# Side-chain requirements for a nanobody against a DinI family protein

The site on this DinI family protein poses a mixed chemical problem. Aromatic and aliphatic groups offer surface to bury, but they lie among lysines and acidic residues that need water or polar partners. A nanobody has to cover the first kind without stranding the second.

Target sequence: MKIELAIDRMKKLPDGAIPELESELLKRLSKQFDNCQLTIKRASNDGLSVFGGDKNEVEQILQETWESADEWFY

Starting nanobody: QVQLQESGGGLVQAGGSLRLSCAASGSISGFVILGWYRQAPGKQRELVAHSYSERYTEYADSVKGRFTISRDNAKNTVYLQMNSLKPEDTAVYYCNAEKLLPGEPPLQYWGQGTQVTVSS

Numbering is sequential along each chain and follows no antibody scheme. All structures and outcomes reflect a computed view of the interface, with no laboratory measurement behind them.

In the starting model, binder F31 in CDR1 lies against target L13, W66, A69, W72 and F73. CDR2 covers target K12, P14, F73 and Y74, while CDR3 reaches K11, L13, L62, W66 and E67. The starting design serves as the first running best.

## Contacts across the three CDRs

G30A in CDR1 seems to diminish predicted affinity sharply. Binder G30 only grazes target W66, E67, A69 and D70, yet the alanine variant has no reliable docked structure. There may be no room for a methyl group, or the loop may need backbone angles that favor glycine.

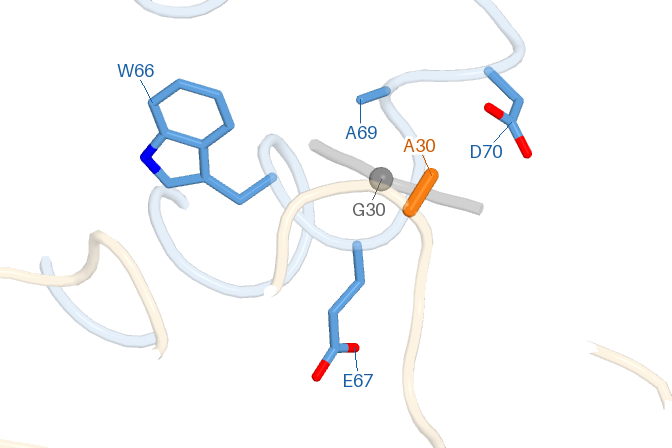
G30A beside target W66, E67, A69 and D70, with the old side chain in gray, the new one in orange and target residues in blue. In every panel, a dashed line is a polar contact in that particular model; only those that persist from model to model count as bonds in the text.

The Y52E mutant is expected to bind far less avidly than the running best. In CDR2, Y52 rests on target K12 and P14, whereas the glutamate variant cannot be placed with confidence. The nearby lysine might suit an acid, but the ring's broad packing surface apparently matters more.

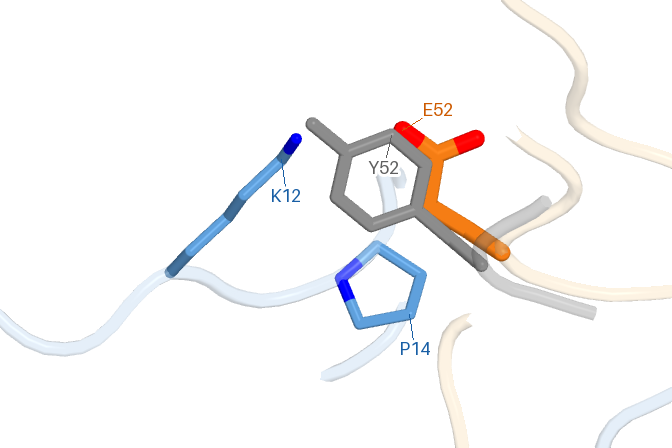
Y52E with target K12 and P14.

Once P102G is made in CDR3, the modelled interaction is severely undermined. The proline sits against target L62 and W66, and no dependable pose emerges without it. Glycine removes nonpolar surface and loosens the backbone, either of which could be costly.

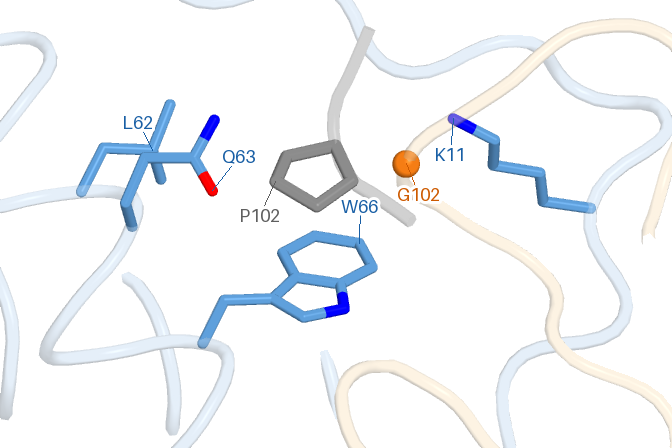
P102G laid onto the earlier design's pose, with target K11, L62, Q63 and W66.

For S53G in CDR2, the computed verdict is stabilizing for binding. The serine touches target F73 and Y74, while glycine makes no lasting contact. Binder Y52 now packs against F73 and hydrogen bonds to its backbone, although binder F31 loses target L13, and binder I33 and Y52 lose target K12. The gain may come from this resettling of neighbors. S53G is carried into the new running best.

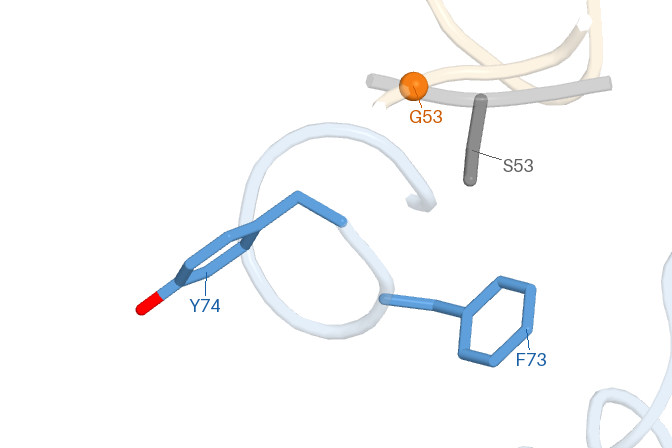
S53G with target F73 and Y74.

## CDR3 and the neighboring loops

P102D appears to lower predicted affinity greatly. The proline's contact with target L62 and W66 gives way to a complex that cannot be modelled reliably. A carboxylate is presumably expensive to bury against these nonpolar residues, particularly with target D46 nearby.

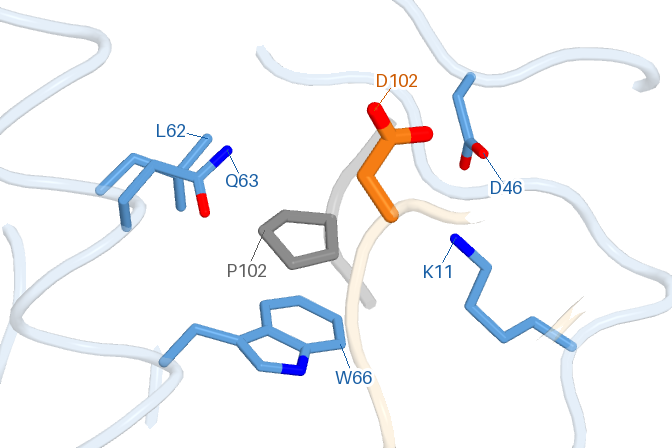
P102D laid onto the earlier design's pose, with target K11, D46, L62, Q63 and W66.

The double mutant L101V and E104N is predicted to bind much less avidly than the running best. Both original CDR3 residues hydrogen bond through their backbones to target K11, and the variant has no trustworthy pose. Altered loop shape could disturb those bonds, but the two replacements cannot be judged separately.

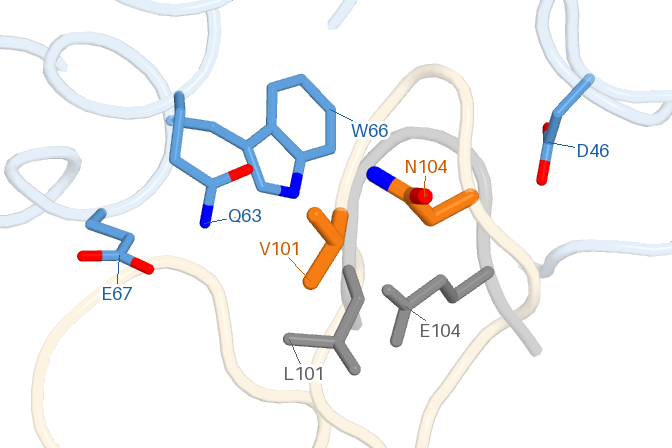
L101V and E104N with target D46, Q63, W66 and E67.

With G30Y and G103Y in place, the computed interaction is badly weakened. In the running best, binder G30 forms backbone hydrogen bonds with target E67 and D70, while G103 in CDR3 only brushes target K11 and D46. The variant docks in no convincing way, and this pair alone does not show which added ring is responsible.

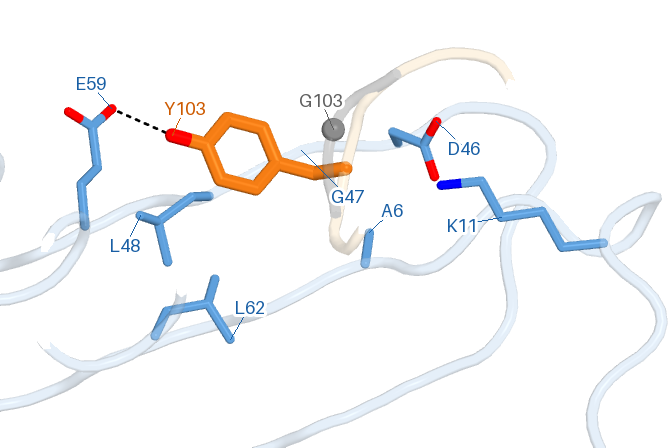
G103Y, from the double variant, with target A6, K11, D46, G47, L48, E59 and L62.

G103Y alone is predicted to be about neutral for binding. The tyrosine reaches target G47, L48, E59 and L62, and binder P102 gains a backbone hydrogen bond to target K11. The extra contact brings no clear benefit, so the replacement is not retained. Its tolerance here points to G30Y as the likely liability in the preceding variant.

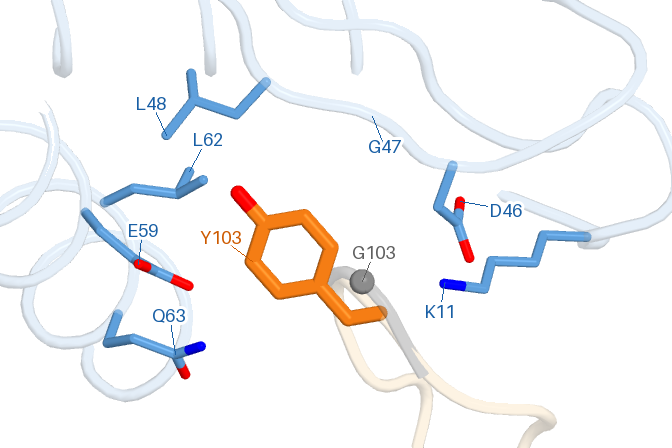
G103Y with target K11, D46, G47, L48, E59, L62 and Q63.

L101S seems to cut modelled affinity steeply. The leucine's contact is a backbone hydrogen bond to target K11, which serine could also make, yet no reliable pose remains. The contacts do not explain the loss, though leucine may help hold CDR3 in shape.

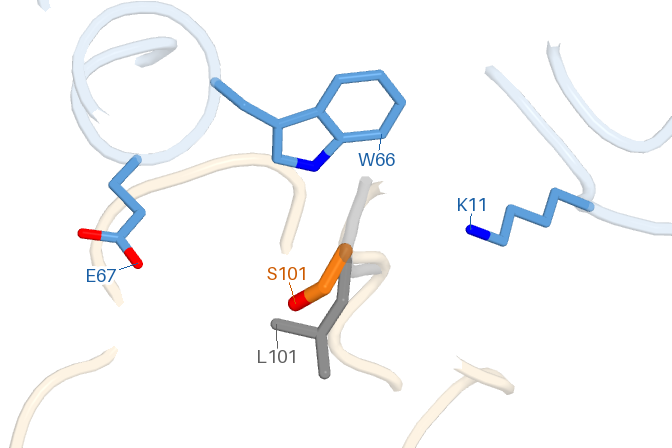
L101S with target K11, W66 and E67.

The Y56W mutant is expected to bind less avidly than the running best. This CDR2 tyrosine lies on target P14, whereas tryptophan lies on K12 instead. The larger ring apparently gives up a useful fit against proline for a poorer one against a flexible lysine.

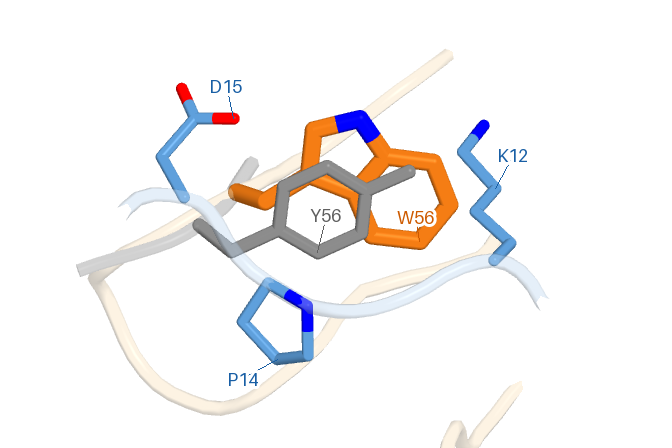
Y56W with target K12, P14 and D15.

After L100F, the predicted interaction is strongly impaired. Binder L100 in CDR3 packs against target L13 and hydrogen bonds through its backbone to W66, but the phenylalanine variant has no credible pose. Both side chains are hydrophobic, which suggests that the space constrains size or shape.

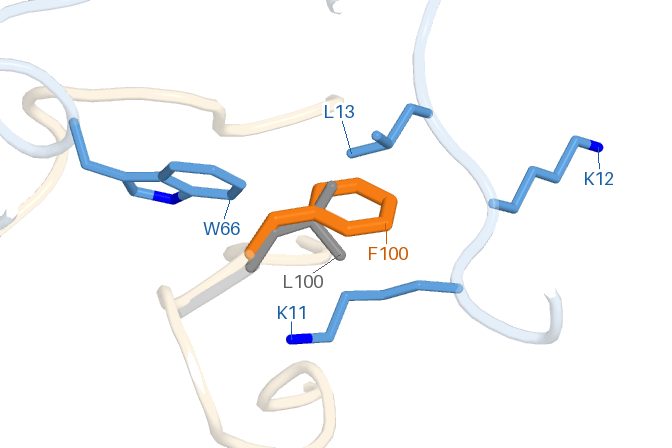
L100F with target K11, K12, L13 and W66.

K99R together with P102W is computed to stabilize binding. Binder K99 has a salt bridge to target E67, while arginine holds no persistent contact. Tryptophan keeps the proline's partners, target L62 and W66, extends to L5, D46, G47 and Q63, and forms a backbone hydrogen bond to Q63. Binder G103 also gains a backbone hydrogen bond to target D46, and binder F31 regains target L13.

The indole plausibly fills a space that proline only partly occupies, although neither replacement is tested alone. Both join S53G in the running best.

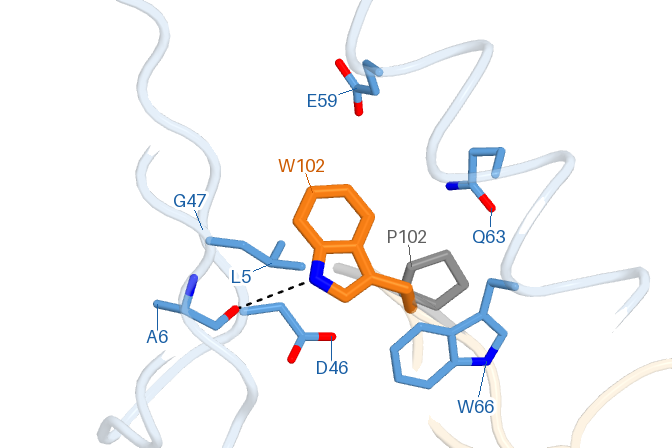
P102W, from the double variant, with target L5, A6, D46, G47, E59, Q63 and W66.

## CDR1 and CDR3 along the target helix

G30S combined with L101K appears to reduce predicted affinity greatly. Serine loses the glycine's backbone hydrogen bonds to target E67 and D70 and merely skims A69, whereas lysine preserves the backbone bond to target K11. Binder I33 and P106 gain contact with target K12 and K11, respectively. However, binder F31 loses target A17, and binder Y52 and R55 lose their hydrogen bond and packing, respectively, with target F73.

The pattern suggests that a side chain at position 30 displaces CDR1 from the helix, but a cost from L101K cannot be excluded.

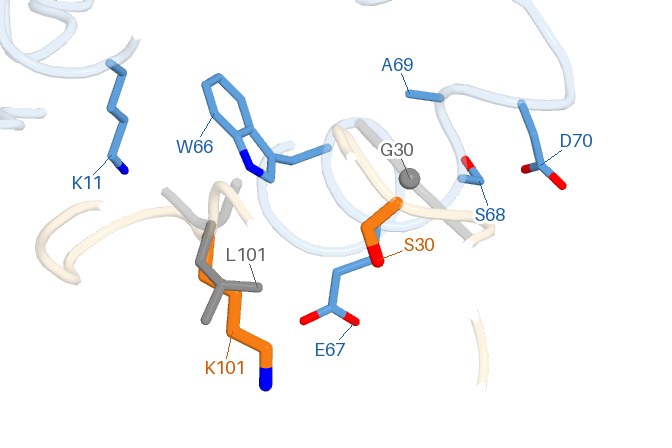
G30S and L101K with target K11, W66, E67, S68, A69 and D70.

The L101W and W102K mutant should, by prediction, bind far less avidly than the running best. With no reliable pose, neither the backbone bond from position 101 to target K11 nor the broad packing of W102 can be confirmed. Lysine is probably ill suited to the surface around target L5, L62 and W66, though the new bulk at 101 may also contribute.

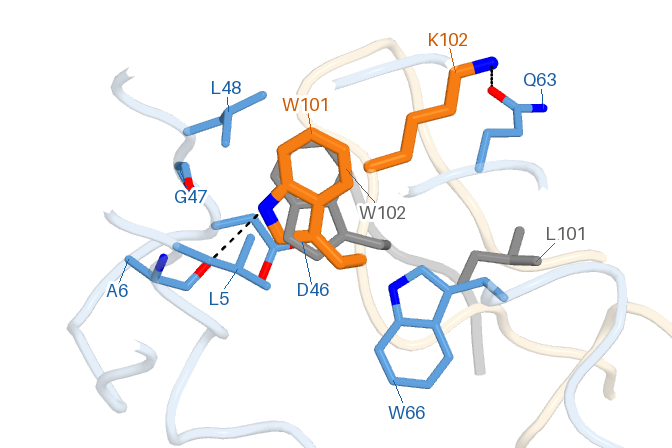
L101W and W102K with target L5, A6, D46, G47, L48, Q63 and W66.

## The CDR1 flanks and CDR2

Once I28L and I33D are made, the modelled interaction stays about as it is in the running best. The two CDR1 isoleucines only lightly touch target D70 and K12, respectively, and neither new residue holds a contact, so the aspartate forms no stable salt bridge. Binder Y52 loses its hydrogen bond to the target F73 backbone at no evident cost. The pair is not retained.

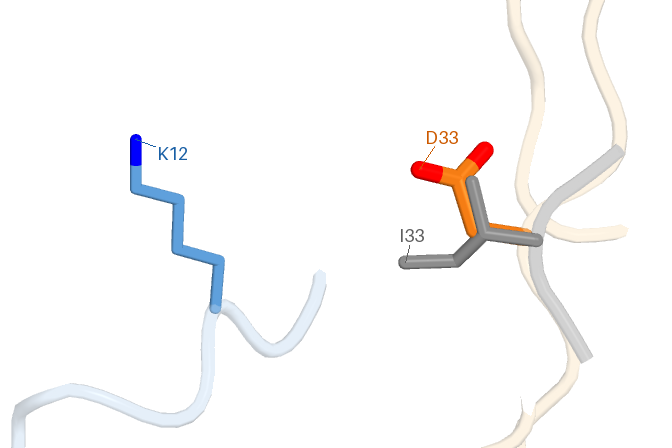
I33D, from the double variant, with target K12.

For G53S, the predicted effect on binding is stabilizing. Where glycine has no stable contact, the restored serine meets target F73 and Y74. Binder I33 and Y52 regain target K12, and binder Y56 reaches target G16. In exchange, binder F31 leaves target A17, and Y52 gives up its packing and hydrogen bond with F73.

The opposite replacement is favored earlier, before K99R and P102W are present. The preference may therefore depend on CDR3, but the contacts do not settle why. G53S is carried forward.

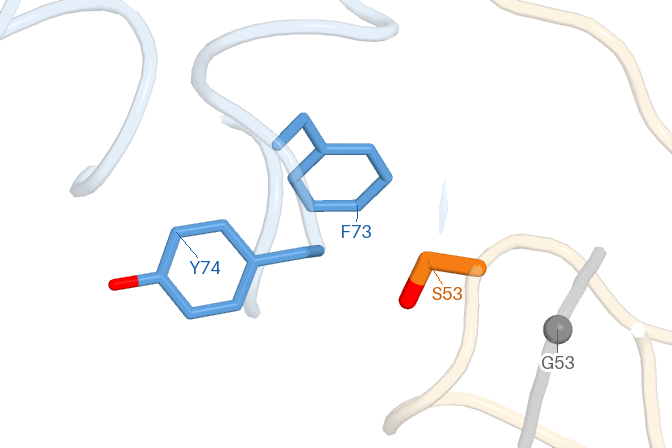
G53S with target F73 and Y74.

## The assembled interface

This last variant is the best overall, with a confidently modelled interface and far better predicted binding than the start. Because position 53 has returned to serine, it differs from the start only by K99R and P102W.

Final nanobody: QVQLQESGGGLVQAGGSLRLSCAASGSISGFVILGWYRQAPGKQRELVAHSYSERYTEYADSVKGRFTISRDNAKNTVYLQMNSLKPEDTAVYYCNAERLLWGEPPLQYWGQGTQVTVSS

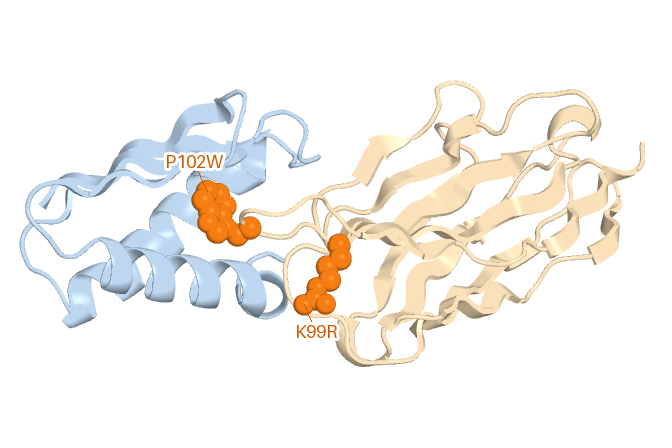
The whole final complex, with the target in pale blue, the binder in pale orange and the side chains that differ from the start as orange spheres.

## What the target asks of a binder

In CDR3, the predictions favor a large hydrophobic side chain at binder position 102. Tryptophan, accompanied by R99, covers target L5, I7, D46, G47, L62, Q63 and W66, while variants with glycine or a charge there fare poorly. Leucine is preferred to phenylalanine at 100, against target L13. Leucine is also the safest choice at 101, where the backbone binds target K11, as does that of E104. Position 103 accepts tyrosine in the P102 background without clear gain.

In CDR1, the models favor glycine at 30, whose backbone bonds to target E67 and D70, and every variant with a side chain there does much worse. F31 supplies aromatic packing against target L13, W66, A69, W72 and F73, although no replacement tests it. Positions 28 and 33 appear more permissive.

In CDR2, the predictions favor tyrosines at 52 and 56 over target P14 and, in the final background, serine at 53. Glutamate at 52 and tryptophan at 56 are best avoided. The final model also pairs binder R55 with target E20 and binder E98 with target K12, though these salt bridges are untested. Overall, the predictions favor well-fitted nonpolar side chains on loops whose backbones can approach the target closely.